Client: The target is an SRPBCC family protein from Hyphomicrobiales.

Target sequence: MTVLARRAFLLASACFCAAPPGVARAAHAASVLKAVEEGPIDAPPEKVWTILSNFAHAEWLPGVTRVEAEDGNTPDKALRRLFMADGGVVAERLTRWDAEKMMLGVHREGDDVKRLPAVNVTHIATLRPAEGGKTVVEWKARFYRGYPNPNPPPELNDDVAIAAVTALLKANIAALKARATP

Starting minibinder: MFEEEIEELFEKFFEEFEKIAGKYGNEELYRYFRKEFLEIGRKKREEYIENFLDDDEWQTPPEKEYFLKQIEIDFKNFLERIRETFEKAENQ

Modelled complex:
């Protein structure tokens, strides 16, 4: 091994991107994406938790007309099938149920990128007390774009996935707020 | 991103290597750098997996499985690039 070859390698390895960012290449497999939304709810946390924590009673979720569920509120076992007004079915597995933290988490099963252009979606809602005996809900998600390989088509890229999941979280918060403050 | 860090390393390496080693390069030198790049790639893969596993708040079995599947796609592409870049020169 020559000294010059080692110097060339070290220089290449230590070379910073001090120049303007090059053309960013999204030529990578889908990597985990995150979204977080918050919203106030004009109801006490206990009341909001009673609504959120009843896993099977989920007709309040946006666009849901009927729910079939099994295994109650048992994490990792409970499953709910949300029958959507548009005729689709969304299945969610309960992954987190914690009354002390007021936290409910689900993993969406049976991905359908025509319905939601994201895959392997997990989302968690957490309630916390707010001023005046009210509630703030935080709803966060982890997911991937709907196309697993490098170079996704535009309709299944990262930005589309982030926008769609963000809209889902916002709609869920709005629906929970509406249910809690009739 | 794993792929972005590797791509940048390759670009900078070849710009400087061509200037120093000349047009035809030394076969022993290419074999040395092939081994170095493989080690860097393995370490980066391990680093990404460890970082994912340390964030266990979210980790359900389907999430772990999908993450590992996705990182393997990028690592497979890295290995193919190593083969295209260095093994042809070595087998010259």

Consultant: All structures and binding effects here are model predictions, so experiments might show something different.

Client: What does the binder substitution P62Q do in the first round?

Consultant: P62, in the binder's third helix, rests against target H107 and makes a backbone hydrogen bond to target N120. Glutamine is predicted to weaken binding greatly, so the starting sequence remains the working design. The variant cannot be placed reliably on the target. Proline's rigid ring may help set the local backbone shape, which a flexible glutamine would not do.

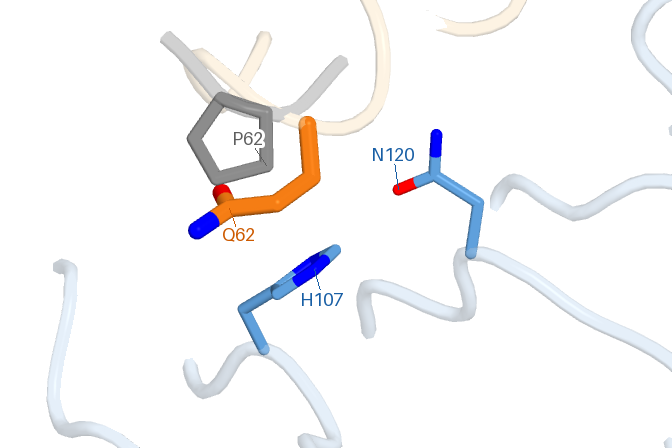
P62Q is laid onto the earlier pose, with the old side chain gray, the new one orange, and target H107 and N120 blue. Here and below, any dashes link polar atoms that lie close in one sampled model; only those that persist from model to model count as bonds in the text.

Client: And Y66Q, one turn along that helix?

Consultant: Binder Y66 lies against the target's loop residues V119, N120 and Y144. Predicted affinity is far lower with glutamine, and the substitution is dropped. No dependable binding arrangement emerges. This patch probably needs the broad surface of an aromatic ring.

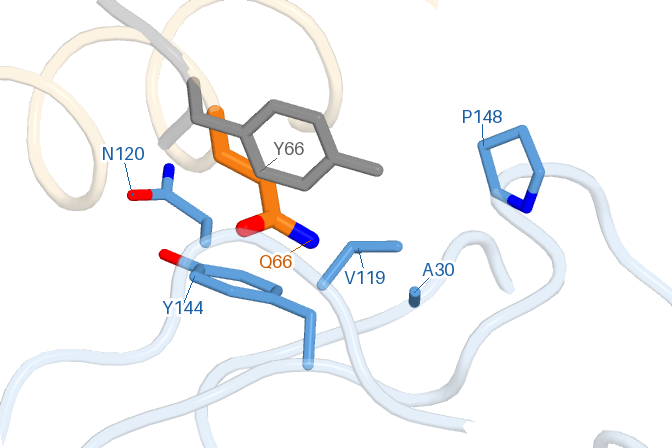
Y66Q is overlaid on the earlier pose near target V119, N120 and Y144.

Client: What about W58F together with D74E?

Consultant: W58, in a binder loop, covers the target's strand residues T122, I124, K140, A141 and R142. Binder D74, in the third helix, touches target H28 and A29 and hydrogen-bonds to the A29 backbone. The modelled interface deteriorates, so the pair is not kept.

F58 reaches the same residues as tryptophan. E74 keeps the backbone bond and adds a hydrogen bond to H28, but no longer nestles against A29. The binder shifts, and its E3 bonds to target S31. Extra hydrogen bonds evidently guarantee no gain, and neither substitution can be blamed alone.

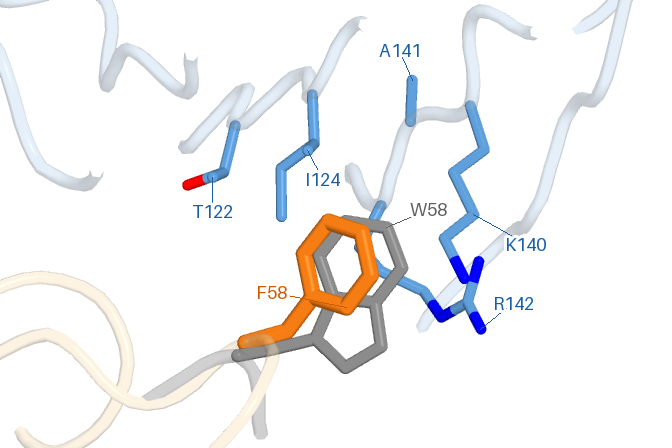
W58F is shown with target T122, I124, K140, A141 and R142.

Client: How does I73L fare?

Consultant: I73, in the binder's third helix, contacts target A29. Leucine is inferior by the score, so isoleucine stays. L73 still meets A29, but the binder sits differently. Moving the side chain's branch point may alter the fit, though the contacts give no clear explanation.

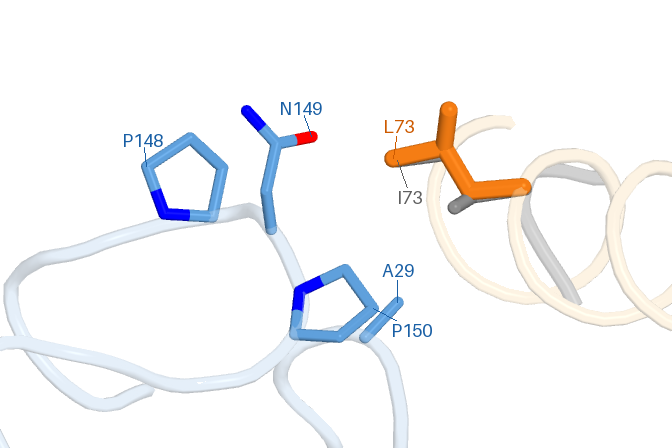
I73L appears beside target A29, P148, N149 and P150.

Client: Suppose E16L is combined with W58F?

Consultant: E16, in the binder's first helix, touches target A8, while W58 covers the strand patch around target I124. This pair is predicted to weaken binding and is set aside. L16 meets target A12 instead, and F58 retains the tryptophan's partners. As the pose moves, binder D56 gains a backbone hydrogen bond to target R96 and binder E3 leaves target H28. W58F has now been in two losing pairs, but neither isolates its effect.

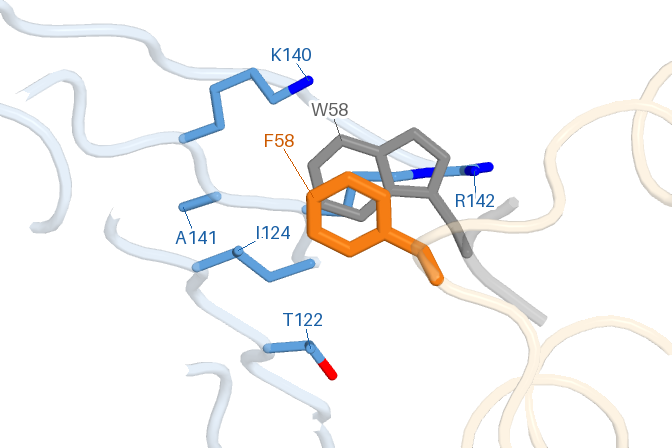
W58F is drawn against target T122, I124 and K140 through R142.

Client: What happens with F52M and D74G?

Consultant: F52, in the binder's second helix, has no consistent target contact, whereas D74 holds target H28 and A29. The modelled interface deteriorates sharply, and the working design is unchanged. The variant's position is too uncertain to assign contacts. Glycine could loosen the third helix, and losing the phenylalanine could disturb the binder's own packing. Either or both may be responsible.

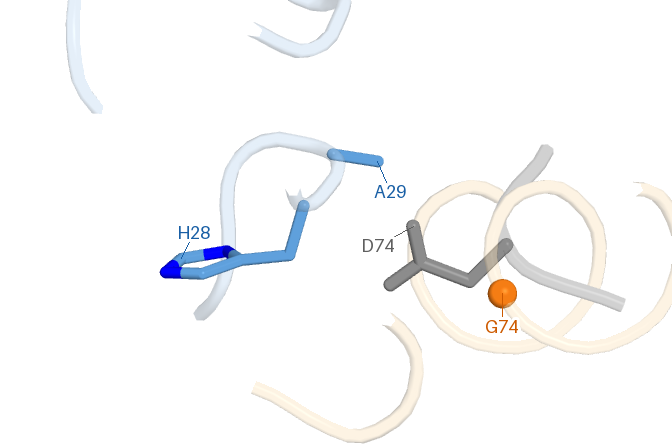
D74G is superimposed on the earlier pose beside target H28 and A29.

Client: What does G41K do?

Consultant: G41 sits in the binder's second helix without a lasting target partner. Predicted affinity is higher with lysine, and this becomes the working design.

K41 makes no stable target contact either, but the binder repositions. Its N51 now touches target V32, hydrogen-bonds to target K34 and makes a backbone hydrogen bond to target R142. Binder E3 loses target H28, and binder Q70 loses its bonds to the backbone of target A30 and P148. Lysine favors a helix more than glycine does, so the benefit may come indirectly from a steadier second helix.

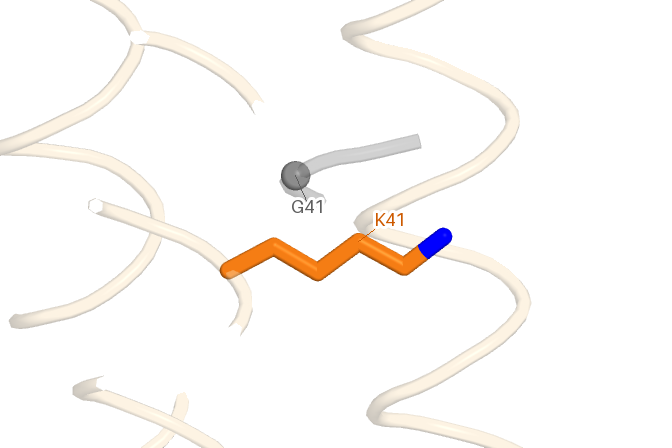
G41K is shown with the old binder laid onto the new pose and no target residue near enough to draw.

Client: On that background, what about L29F?

Consultant: L29, in the binder's second helix, now lies against target P20, a loop residue. Predicted affinity is about the same, so leucine is retained. F29 finds no regular partner on the target, which suggests that the P20 contact contributes little.

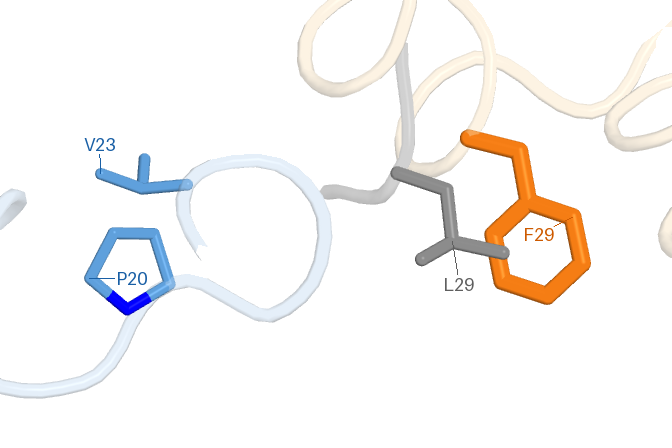
L29F is pictured with target P20 and V23.

Client: And E28V, next door?

Consultant: Binder E28 only grazes target P20. By the score, valine is essentially level with it and is not adopted. V28 has no persistent target contact, and binder N77 loses its contact with target P150. Both interactions seem peripheral.

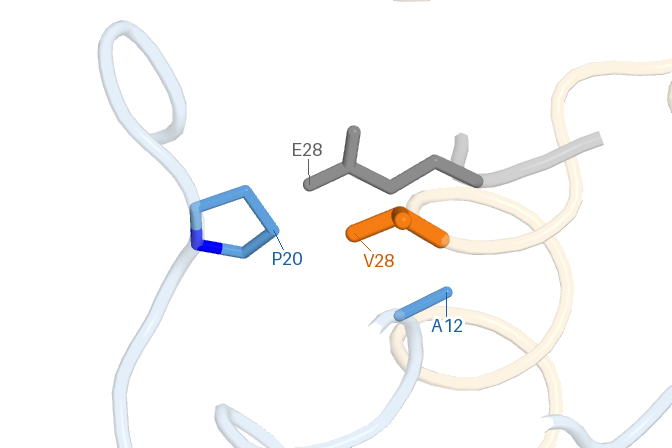
E28V is shown near target A12 and P20.

Client: How does the round with Y66L go?

Consultant: The binder's tyrosine still sits against target V119, N120 and Y144. Leucine is far inferior by the score and is discarded. L66 keeps only N120, and the pose shifts, bringing binder E28 against target P20 and binder N51 against target R142. Since glutamine also fares badly, the ring's size and flat shape probably matter more than hydrophobicity alone.

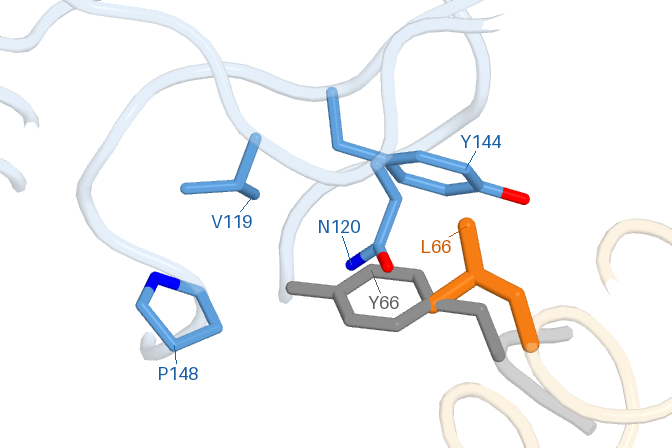
Y66L appears among target V119, N120, Y144 and P148.

Client: What comes of E47D with F52V?

Consultant: Both are in the binder's second helix. E47 leans on target S31 and hydrogen-bonds to it and to the backbone of target V32, while F52 just brushes target R142. Predicted affinity is much lower, so neither is carried forward.

D47 loses both bonds and only skims S31, while V52 still brushes R142. Binder D55 gains a salt bridge to target K140 and binder E63 meets target T122, without making up the loss. Aspartate may be too short to reach the loop, although the valine could also contribute.

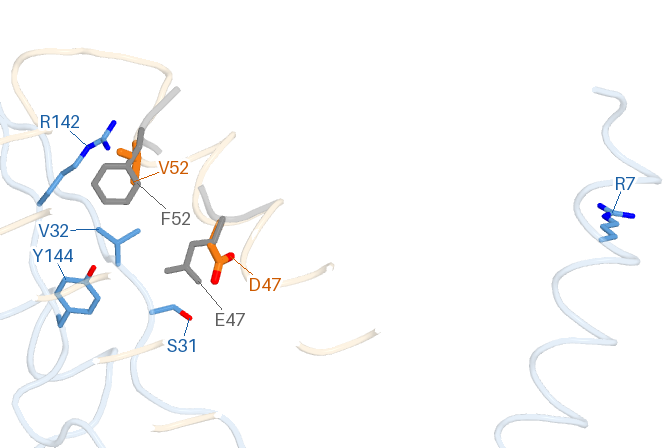
E47D and F52V are drawn with target R7, S31, V32, R142 and Y144.

Client: And E47Y by itself?

Consultant: This replaces the same glutamate that bonds to target S31 and V32. It is predicted to weaken binding severely, and E47 stays. Y47 makes only glancing contact with S31. Hydrogen bonds do appear from binder E63 to target N120 and from binder Q70 to the target's A30 backbone. Together, the two rounds suggest that this loop needs a carboxylate with glutamate's reach.

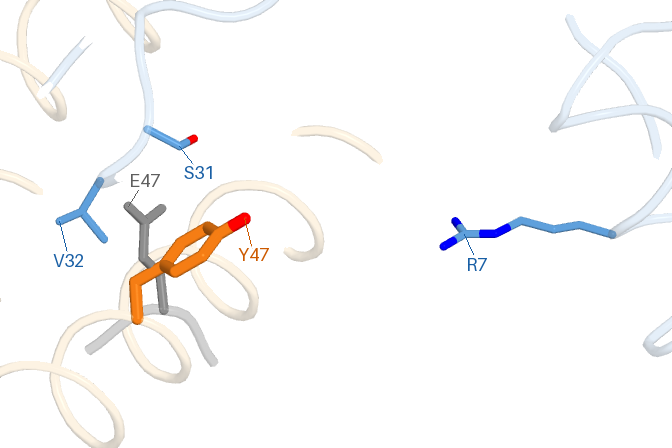
E47Y is shown beside target R7, S31 and V32.

Client: What about Q70M?

Consultant: In the working design, Q70 on the third helix touches only target Y144. The modelled interface improves, and methionine joins K41 in the working design. M70 contacts target A29, A30, Y144 and P148, while binder N77 loses target P150. With glutamine's hydrogen bonds already gone, a flexible nonpolar chain probably suits these alanine, tyrosine and proline surfaces better.

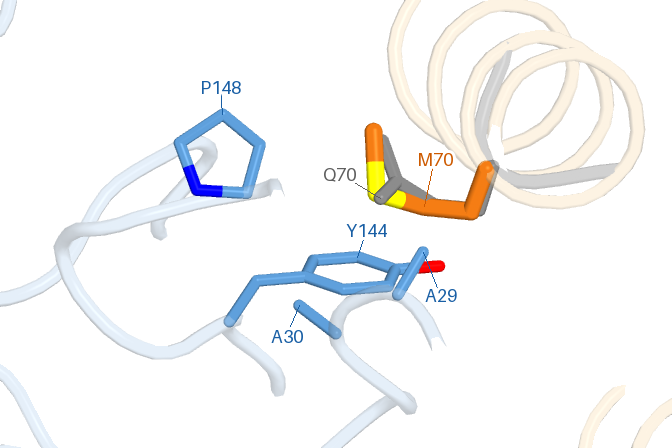
Q70M is pictured among target A29, A30, Y144 and P148.

Client: What follows from K44R with W58F?

Consultant: K44, in the binder's second helix, has no settled target contact, and W58 still covers the strand patch. The pair is predicted to strengthen binding, and both enter the working design.

R44 hydrogen-bonds to the backbone of target A29 and A30, while F58 keeps the same neighbors. Binder N51 adds packing and a hydrogen bond with target R142 but loses its bond to target K34, and binder F52 meets target V32. Binder E47 gives up its V32 bond, and binder M70 leaves A29. Arginine's ability to donate hydrogen bonds to exposed loop carbonyls is a plausible cause, but without K44R alone the credit belongs to the pair.

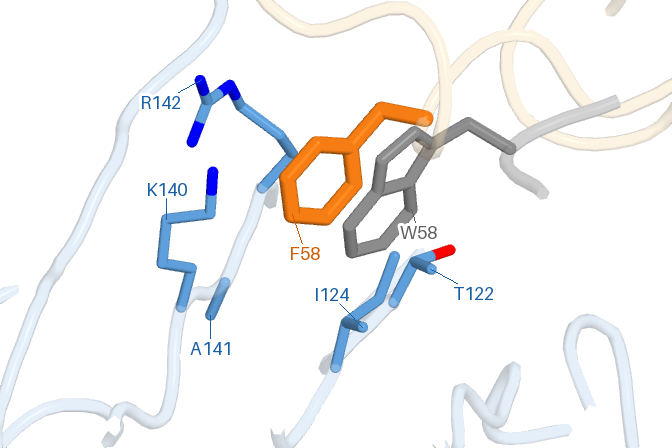
W58F is seen alongside target T122, I124, K140, A141 and R142.

Client: And Y30W with M70L?

Consultant: Y30, in the binder's second helix, has no sustained target contact, while binder M70 lies against target A30, Y144 and P148. This variant is inferior by the score and is not kept. W30 finds no firm partner, and L70 retains A30 and Y144 but misses P148. Binder N51 regains target K34 while losing its packing and backbone bond with target R142, and binder F52 leaves target V32. Leucine may lack methionine's reach, though an indirect effect of the tryptophan cannot be excluded.

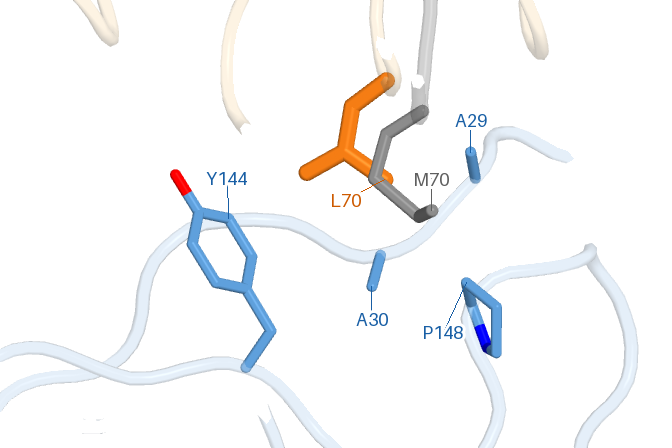
M70L is drawn with target A29, A30, Y144 and P148.

Client: Which design is best overall?

Consultant: The one carrying G41K, K44R, W58F and Q70M. It is far superior to the start by the score, and its interface is predicted with confidence.

Final sequence: MFEEEIEELFEKFFEEFEKIAGKYGNEELYRYFRKEFLEIKRKRREEYIENFLDDDEFQTPPEKEYFLKMIEIDFKNFLERIRETFEKAENQ

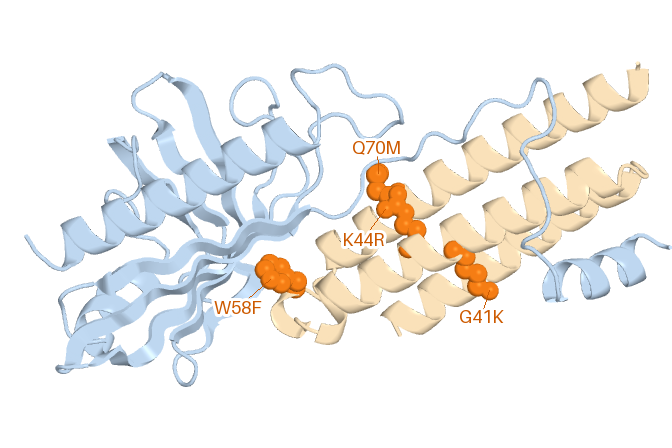
The whole final complex shows the target in pale blue and the binder in pale orange, with side chains that differ from the start as orange spheres.

Client: So what does this target want from a binder?

Consultant: The predictions favor an aromatic ring at binder position 66 against target V119, N120 and Y144, proline at 62 beside target H107, and a long, flexible nonpolar chain at 70 reaching target P148. Along the target's A29 to V32 loop, they favor glutamate at binder position 47 and isoleucine at 73. Arginine at 44 and aspartate at 74 bond to that loop's backbone, though their support comes only from paired substitutions. An aromatic residue at binder position 58 covers the target's strands, with no clear preference between phenylalanine and tryptophan, while binder D55 and E57 supply negative charge to the patch formed by target K140 and R142.

In the binder, the predictions argue against glycine at helical position 41, glutamine at 62, removing the ring at 66, and a shorter or bulky aromatic side chain at 47. Even conservative swaps such as I73L call for caution.